# A nanobody against a lysine-rich face of an ArsR-type domain

A lysine projects from a helix on the target, offering a binder both a positive charge and a long hydrocarbon stem. The target is a helix-turn-helix (HTH) ArsR-type domain-containing protein from Thermoprotei, possibly represented here by a single domain. The binder is a 118-residue nanobody.

Target sequence: MHFIDMLLKKPTTFRILKALLRNPEIEMTKYALKKQTGIEHIKSSLKTLVSLGLISEIRYGRASKYKVNLDDYRVKAIKDFFEKTSYLDG

Starting nanobody: QVQLQESGGGLVQAGGSLRLSCAASAASISSYDMGWYRQAPGKERAAAAAAIGYGGGAAADSVKGRFTISRDNAKNTVYLQMNSLKPEDTAVYYCAADEIRDDDLFYWGQGTQVTVSS

The two are predicted to dock like this:
């Protein structure tokens, strides 16, 4: 299955990518991502994004932080698409 | 509750392949999102362990197509197939079970060392 189809099966993945791409140098916790996106049940979409390699997860003891992989050319393409469509603005 | 034991680590030449196994006991792996983490030399797991990926319900392709996660529910075992290994893949590899219904229940194995020589 193409990675785009995998994202479409879990459309909250786009909202997570939006949040991370607004501040791509910053690692965000699950709690911070839930607050910023309004997603109630975020774990499945985070794991999909990690497994695809579009975001990184680093676990620090009992909590993980997530960051978008700007070096991934799929991420670069998504970022460009979000910018050209003004999705990152709001 | 769930107990995890990794195996299959060792020393391997760059470009080689290795398959790690994670045998689970005391609970079925079907109750968890099973994943793999690694911690590079000189870092403690509690300080920083990078996720490789998860096998439950998502495509199991590794980042950049070199690693694949699979499972055998009949054997209650999760696997990490590692191909085209590089020296930077040298790390302790941990199997992890993340309980689907409880945000705070997360279990680790003891880890298995993988060393990739140039």
């Amino acid at each position: 299955m193409h990675f785009i189809d995998m994202l479409l099966k879990k459309p909250t993945t786009f909202r997570i990518l939006k949040a991370l791409l607004r501040n791509p140098e910053i690692e965000m916790t699950k709690y911070a991502l839930k607050k910023q996106t309004g997603i109630e049940h975020i774990k499945s979409s985070l794991k999909t994004l990690v497994s695809l390699g579009l975001i990184s997860e680093i676990r620090y003891g009992r909590a993980s932080k997530y960051k978008v992989n700007l070096d991934d050319y799929r991420v670069k393409a998504i970022k460009d698409f979000f910018e050209k469509t003004s999705y990152l603005d709001g | 509750q769930v107990q995890l034991q990794e195996s299959g680590g060792g020393l391997v030449q760059a470009g080689g392949s290795l398959r790690l196994s994670c045998a689970a006991s005391a609970a079925s792996i079907s109750s968890y999102d099973m994943g793999w983490y690694r911690q590079a030399p000189g870092k403690e797991r509690a300080a920083a362990a990078a996720a490789i990926g998860y096998g439950g319900g998502a495509a199991a392709d590794s980042v950049k197509g070199r690693f694949t996660i699979s499972r055998d529910n009949a054997k209650n075992t999760v696997y990490l197939q590692m191909n085209s290994l590089k020296p930077e893949d040298t790390a302790v590899y941990y199997c992890a079970a993340d309980e689907i219904r409880d945000d705070d229940l997360f279990y680790w194995g003891q880890g298995t060392q993988v060393t990739v020589s140039s």

Numbering runs sequentially along each chain rather than following an antibody scheme. All structures and binding effects described here come from computation, not experiment.

That lysine is the target's Lys47. It shares a helix with Lys43, Ser44, Val50 and Ser51, while Lys30 and Lys34 add further positive charge to the site. The nanobody meets this region with its binding loops, CDR1 to CDR3. It also pairs backbone to backbone with a target strand that carries Glu57, Arg59 and Tyr60.

Each candidate is built on and compared with the reference, the best design up to that point, which is initially the starting nanobody.

## 1. p.Gly53Phe + p.Phe106Ser

The binder's Gly53, in CDR2, grazes the target's Val50 and Ser51, and its Phe106, in CDR3, rests against Arg59. Together, the substitutions are predicted to impair binding, and the reference stands.

The candidate has no reliable modelled pose. A phenyl ring may crowd the helix at position 53, or serine may leave the arginine uncovered, but the effects cannot be separated.

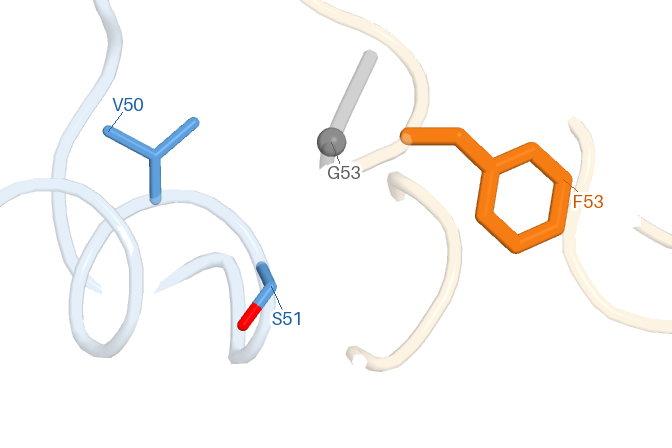
Position 53 in p.Gly53Phe beside target Val50 and Ser51, with the old side chain gray, the new one orange and target residues blue. Throughout, dashed lines are the polar contacts of just the one model drawn; a bond that most other predictions lack is treated as absent in the text.

## 2. p.Asp98Tyr

The binder's Asp98, in CDR3, forms salt bridges with the target's Lys43 and Lys47 and lies against the latter. Applied to the reference, p.Asp98Tyr is predicted to disfavor binding strongly, and it is dropped.

No dependable pose emerges. Tyrosine puts a bulky, neutral ring where a compact carboxylate pairs with the lysines, so lost charge complementarity is a likely cause.

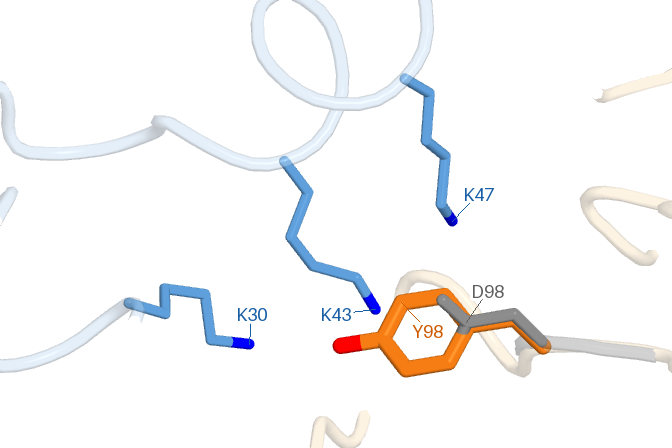
The p.Asp98Tyr candidate overlaid on the reference pose, with target Lys30, Lys43 and Lys47.

## 3. p.Tyr54Ala

In CDR2, the binder's Tyr54 lies against the target's Lys47 and Val50. It hydrogen-bonds to Glu57 and makes a backbone hydrogen bond with Ser51. Bearing p.Tyr54Ala, the nanobody is expected to bind much less strongly, so tyrosine stays.

The complex can no longer be modelled with confidence. Alanine lacks both ring and hydroxyl, and its methyl group is probably too small to cover the valine and the lysine stem.

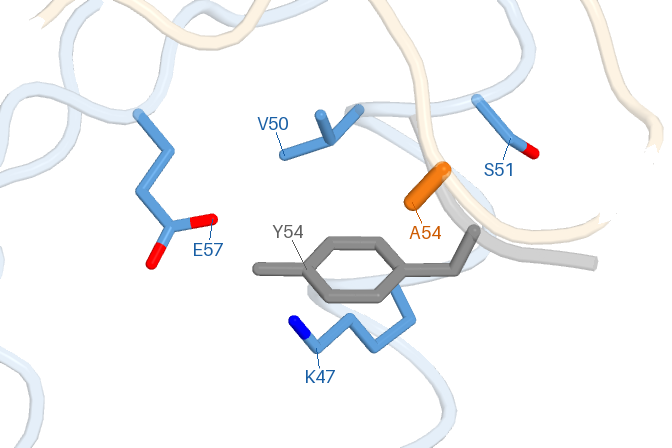
The p.Tyr54Ala substitution with target Lys47, Val50, Ser51 and Glu57.

## 4. p.Asp33Tyr

The binder's Asp33, in CDR1, touches the target's Lys47 and forms a salt bridge with it. Predicted binding with p.Asp33Tyr improves greatly, and this candidate becomes the reference.

Tyr33 spreads across the target's Lys43, Ser44 and Lys47, and the binder's Asp98 now also nestles against Lys43. Broad contact between the ring and the lysine stems seems to be worth more than the lost ion pair, perhaps because Asp98 still answers both charges.

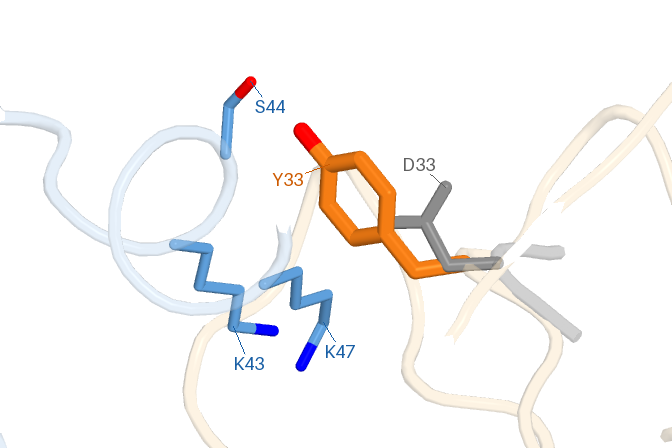
The p.Asp33Tyr substitution with target Lys43, Ser44 and Lys47.

## 5. p.Tyr54Phe + p.Arg101His

The binder's Tyr54 touches the target's Lys47, Val50 and Ser51 and hydrogen-bonds to Glu57, whereas Arg101, in CDR3, has no consistent partner. The candidate's computed affinity is about the same, and the reference is retained.

Phe54 keeps the helix contacts and gives up the bond to Glu57, while His101 likewise finds no lasting partner. Unless the substitutions offset each other, the ring at position 54 matters more than its hydroxyl.

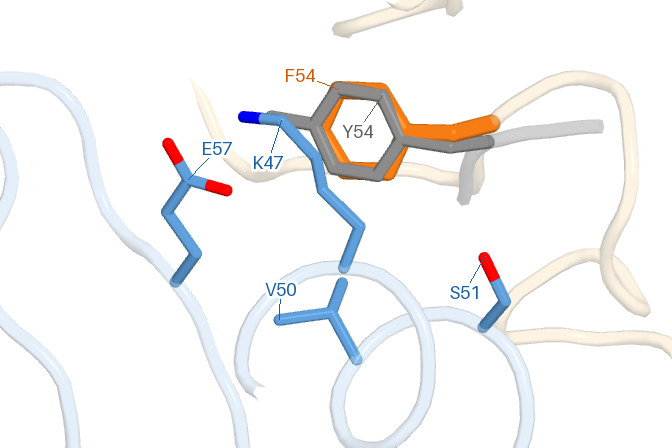
The p.Tyr54Phe substitution with target Lys47, Val50, Ser51 and Glu57.

## 6. p.Phe106Glu

The binder's Phe106, together with framework residues Tyr37 and Trp108, lies against the target's Arg59. In the prediction, p.Phe106Glu impairs binding, and it is not kept.

Glu106 does form a salt bridge with Arg59, although the binder's Asp103 loses its own with Lys30. Arginine's flat guanidinium group associates well with aromatic rings, and an ion pair that must compete with water may be a poor exchange for that contact.

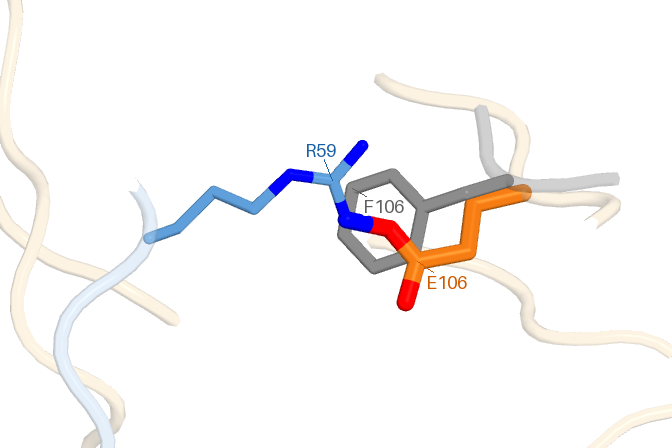
The p.Phe106Glu substitution beside target Arg59.

## 7. p.Tyr33Leu + p.Ala51Thr

The binder's Tyr33 covers the target's Lys43, Ser44 and Lys47. Its Ala51, in CDR2, sits against Glu57, and their backbones are hydrogen-bonded. Applied to the reference, the pair is computed to disfavor binding sharply, and neither is adopted.

The prediction settles on no trustworthy arrangement. Leucine lacks the ring's flat face, and branched threonine may crowd the strand pairing. Either could be responsible.

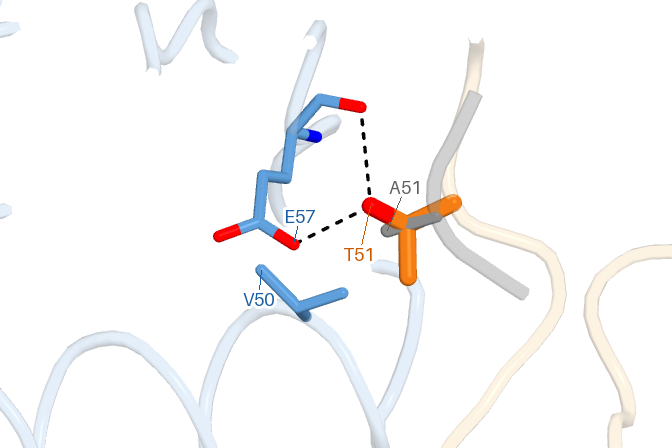
The p.Ala51Thr substitution with target Val50 and Glu57.

## 8. p.Asp98Leu

The binder's Asp98 now lies against the target's Lys43 and Lys47 and pairs with their charges. Bearing p.Asp98Leu, the nanobody is predicted to bind less strongly, and aspartate stays.

Leu98 only brushes Lys47. The binder's Arg101 replaces Asp102 in a backbone hydrogen bond with Lys43, while Tyr33 loses Ser44 and Asp103 loses its salt bridge with Lys34. Leucine is branched like aspartate but uncharged, so this result and the tyrosine result both suggest that the position needs its carboxylate.

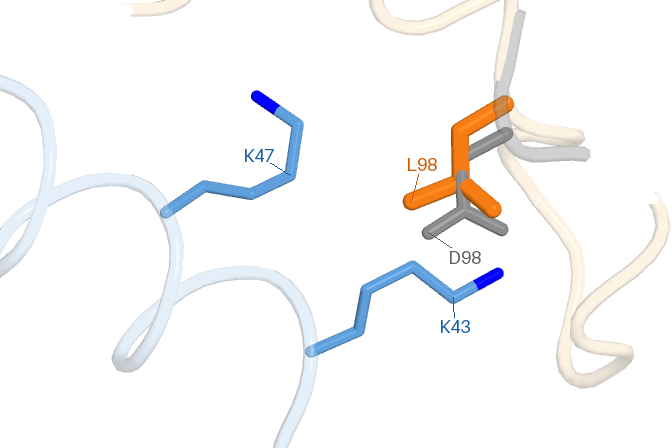
The p.Asp98Leu substitution with target Lys43 and Lys47.

## 9. p.Tyr33Asp + p.Tyr54Glu

The binder's Tyr33 and Tyr54 both touch the target's Lys47, the former also reaching Lys43 and Ser44 and the latter Val50, Ser51 and Glu57. Predicted binding with these substitutions worsens greatly, leaving the reference in place.

No convincing pose is found. Restoring Asp33 undoes an earlier gain, and Glu54 would bring a negative charge near nonpolar Val50 and acidic Glu57. Added acids apparently cannot stand in for the rings, even on this basic surface.

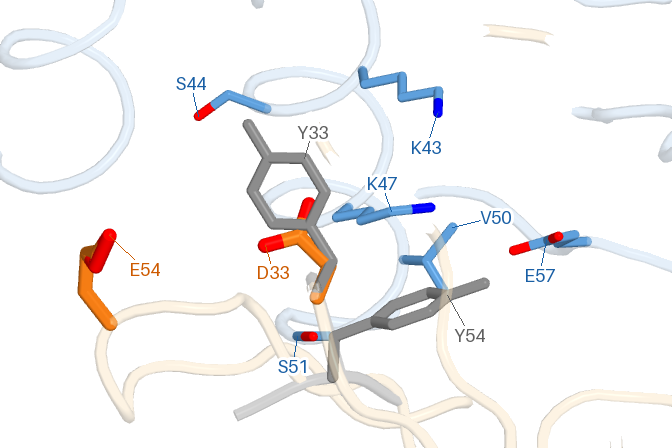
The p.Tyr33Asp + p.Tyr54Glu candidate overlaid on the reference pose, with target Lys43, Ser44, Lys47, Val50, Ser51 and Glu57.

## 10. p.Tyr54Phe + p.Asp103Asn

The binder's Tyr54 spans the target's helix and Glu57. Its Asp103, in CDR3, forms salt bridges with Lys30 and Lys34, makes a backbone hydrogen bond with Lys30 and leans on Lys43. The candidate's predicted affinity increases, and it becomes the reference with both substitutions.

Phe54 again keeps the helix contacts without the bond to Glu57. Asn103 makes backbone hydrogen bonds with Lys30 and Lys43, and its neighbours take over the ion pairs, Asp102 with Lys34 and Asp104 with Lys30. The binder's Arg101 also replaces Asp102 in bonding to Lys43.

Neutralizing the middle of three consecutive aspartates may ease repulsion within the loop. Candidate 5 hints that Phe54 contributes little to the gain, but neither substitution is tested alone.

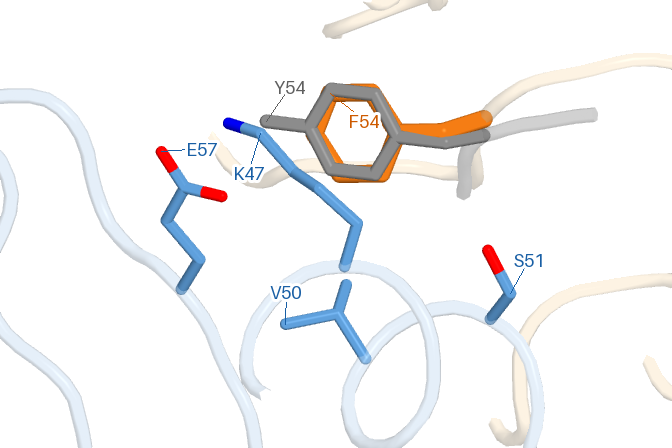
The p.Tyr54Phe substitution with target Lys47, Val50, Ser51 and Glu57.

## 11. p.Tyr33Ile + p.Asp98Lys

The binder's Tyr33 and Asp98 share the target's Lys43 and Lys47, one through ring contact and the other through close contact and charge. The substitutions are predicted to impair binding severely and are discarded.

The candidate cannot be placed on the target with confidence. Lys98 would face like charges, and Ile33 offers less surface than the ring. Both are plausible liabilities, in unknown proportion.

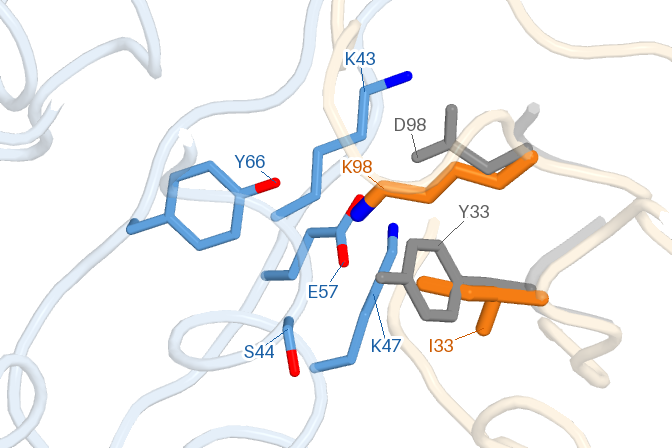
The p.Tyr33Ile + p.Asp98Lys candidate overlaid on the reference pose, with target Lys43, Ser44, Lys47, Glu57 and Tyr66.

## 12. p.Phe54Pro

The binder's Phe54 rests on the target's Lys47 and Val50 and makes a backbone hydrogen bond with Ser51. Applied to the reference, p.Phe54Pro is expected to disfavor binding heavily, and phenylalanine stays.

Pro54 has no lasting target contact, and the nanobody shifts. Its Tyr33 leaves Ser44, Ala48 leaves Tyr60, and Ala49 loses its backbone pairing with Arg59. New contacts from framework Arg45 to the target's Glu27, Ile58 and Tyr60 do not compensate. Proline removes the aromatic ring and constrains the backbone, and both probably unseat CDR2.

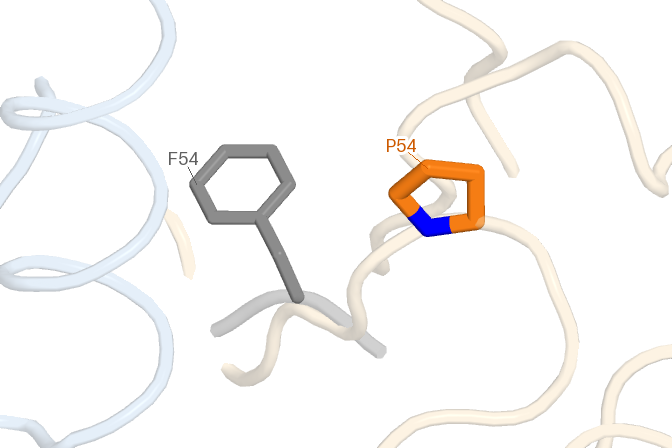
Position 54 in p.Phe54Pro, with the reference binder overlaid on the candidate's pose and no target residue drawn.

## 13. p.Phe54Leu + p.Glu99Arg

The binder's Phe54 contacts the target's Lys47, Val50 and Ser51, and its Glu99, in CDR3, makes a backbone hydrogen bond with Lys43. Bearing both substitutions, the nanobody is modelled as binding less strongly, and the reference stands.

Leu54 retains only Lys47, while Arg99 preserves the backbone bond. The pose shifts, separating the binder's Tyr33 from Ser44, Asp98 from close contact with Lys43, and Asn103 from Lys30. Its Asp102 gains a backbone bond with Lys30, and Asp104 a salt bridge with Lys43. Leucine may cover the helix less well than a ring, though extra positive charge near the lysines could also contribute.

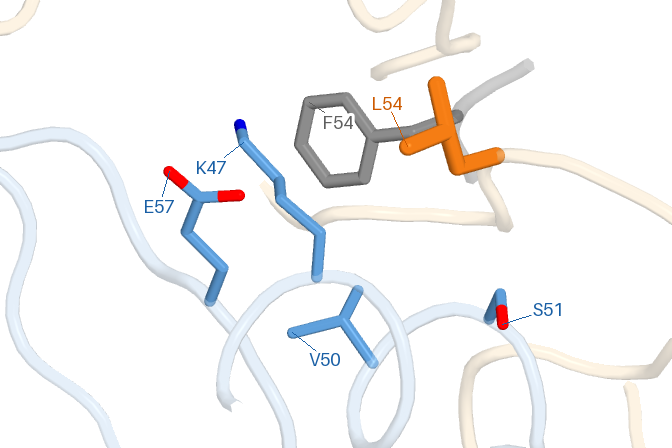
The p.Phe54Leu substitution with target Lys47, Val50, Ser51 and Glu57.

## 14. p.Phe54Ile + p.Phe106Asp

The binder's Phe54 sits on the target's Lys47 and Val50, and its Phe106 on Arg59. Computed binding with the pair worsens greatly, and neither substitution is carried forward.

No reliable complex is obtained. The candidate gives up a ring at both the helix and the strand, which fits earlier losses at these positions without showing which matters more.

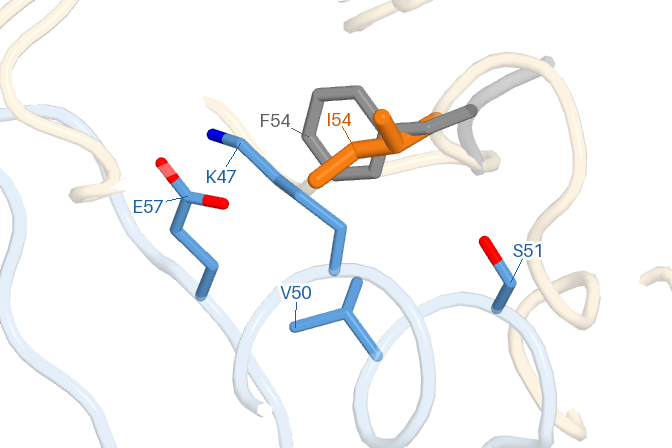
The p.Phe54Ile substitution overlaid on the reference pose, with target Lys47, Val50, Ser51 and Glu57.

## 15. p.Tyr33Trp + p.Gly53Gln

The binder's Tyr33 lies across the target's Lys43, Ser44 and Lys47, while Gly53 just reaches Ser51. The candidate's predicted affinity decreases steeply, so the reference is unchanged.

Trp33 touches the same residues as tyrosine, Gln53 skims Lys47 and Ser51, and the binder's Phe54 loses its backbone bond with Ser51. These modest changes do not fully explain so large a drop. CDR2 may need glycine's flexibility, or tryptophan may be too bulky.

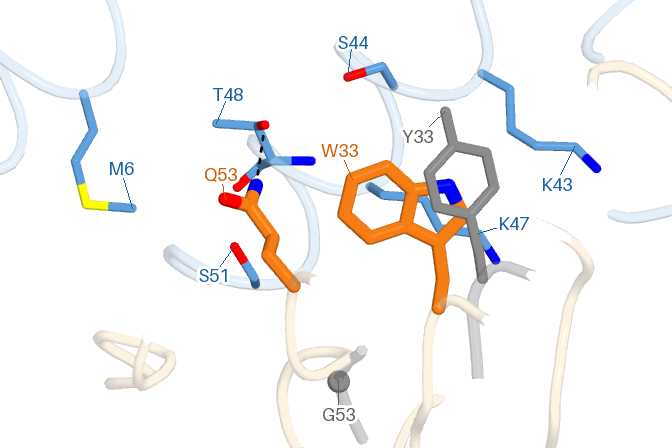
The p.Tyr33Trp + p.Gly53Gln substitutions with target Met6, Lys43, Ser44, Lys47, Thr48 and Ser51.

## 16. p.Tyr33Lys + p.Glu99Ile

The binder's Tyr33 and Glu99 both meet the target's Lys43, the former through its ring and the latter through a backbone hydrogen bond. The substitutions are predicted to impair binding greatly and are not kept.

The pose is too uncertain to interpret. Lys33 would set a positive charge against Lys43 and Lys47, and Ile99 removes a nearby negative one, so electrostatics may compound the loss of the ring.

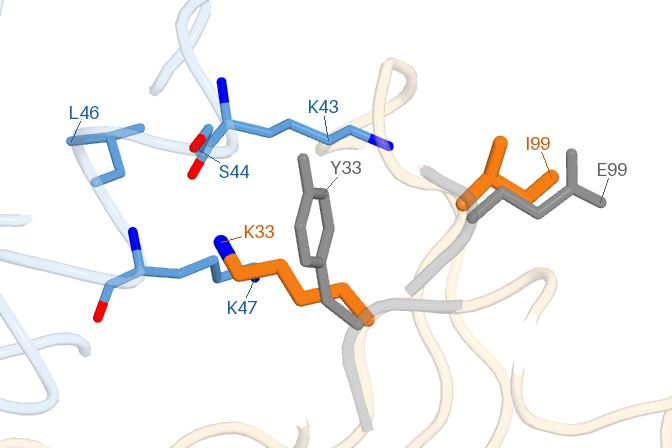
The p.Tyr33Lys + p.Glu99Ile candidate overlaid on the reference pose, with target Lys43, Ser44, Leu46 and Lys47.

## The resulting design

The best design overall is candidate 10, which carries p.Asp33Tyr + p.Tyr54Phe + p.Asp103Asn. Its interface is modelled with confidence, and it is predicted to bind far better than the starting nanobody.

Final nanobody: QVQLQESGGGLVQAGGSLRLSCAASAASISSYYMGWYRQAPGKERAAAAAAIGFGGGAAADSVKGRFTISRDNAKNTVYLQMNSLKPEDTAVYYCAADEIRDNDLFYWGQGTQVTVSS

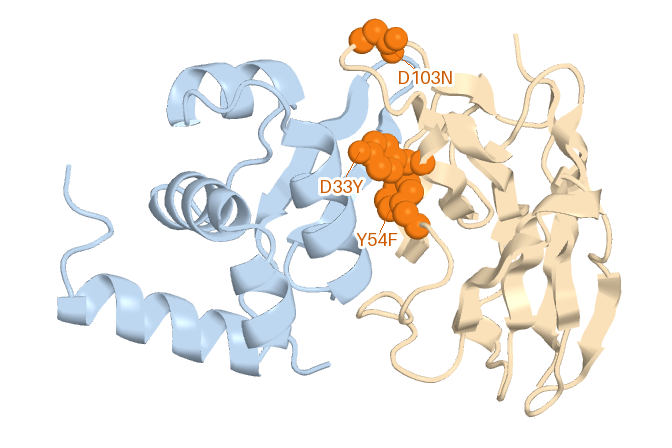
The whole final complex, with the target pale blue, the binder pale orange and the side chains that differ from the start shown as orange spheres.

## What the target asks of a binder

At the target's helix, the predictions favor aromatic rings working alongside a well-placed acid. The binder's Tyr33 covers Lys43, Ser44 and Lys47, a phenylalanine or tyrosine at position 54 covers Lys47 and Val50, and Asp98 answers the charges of Lys43 and Lys47. Further along CDR3, the favored design has neutral Asn103 between Asp102 and Asp104, which pair with Lys34 and Lys30.

At the target's strand, the predictions favor an aromatic residue at binder position 106, joining Tyr37 and Trp108 around Arg59. The binder's Ala49 and Ala51 supply backbone pairing with Arg59 and Glu57, and Ala48 contacts Tyr60. Its Lys64 remains close to the target's Arg74, a like-charge pairing that no candidate tests.

The predictions argue against replacing the rings at positions 33, 54 and 106 with small, aliphatic or charged side chains, even when a salt bridge is on offer, and against removing the charge at position 98. Enlarging Ala51 or Gly53 and adding positive charge near the lysines also look unfavorable, although that evidence comes only from paired substitutions.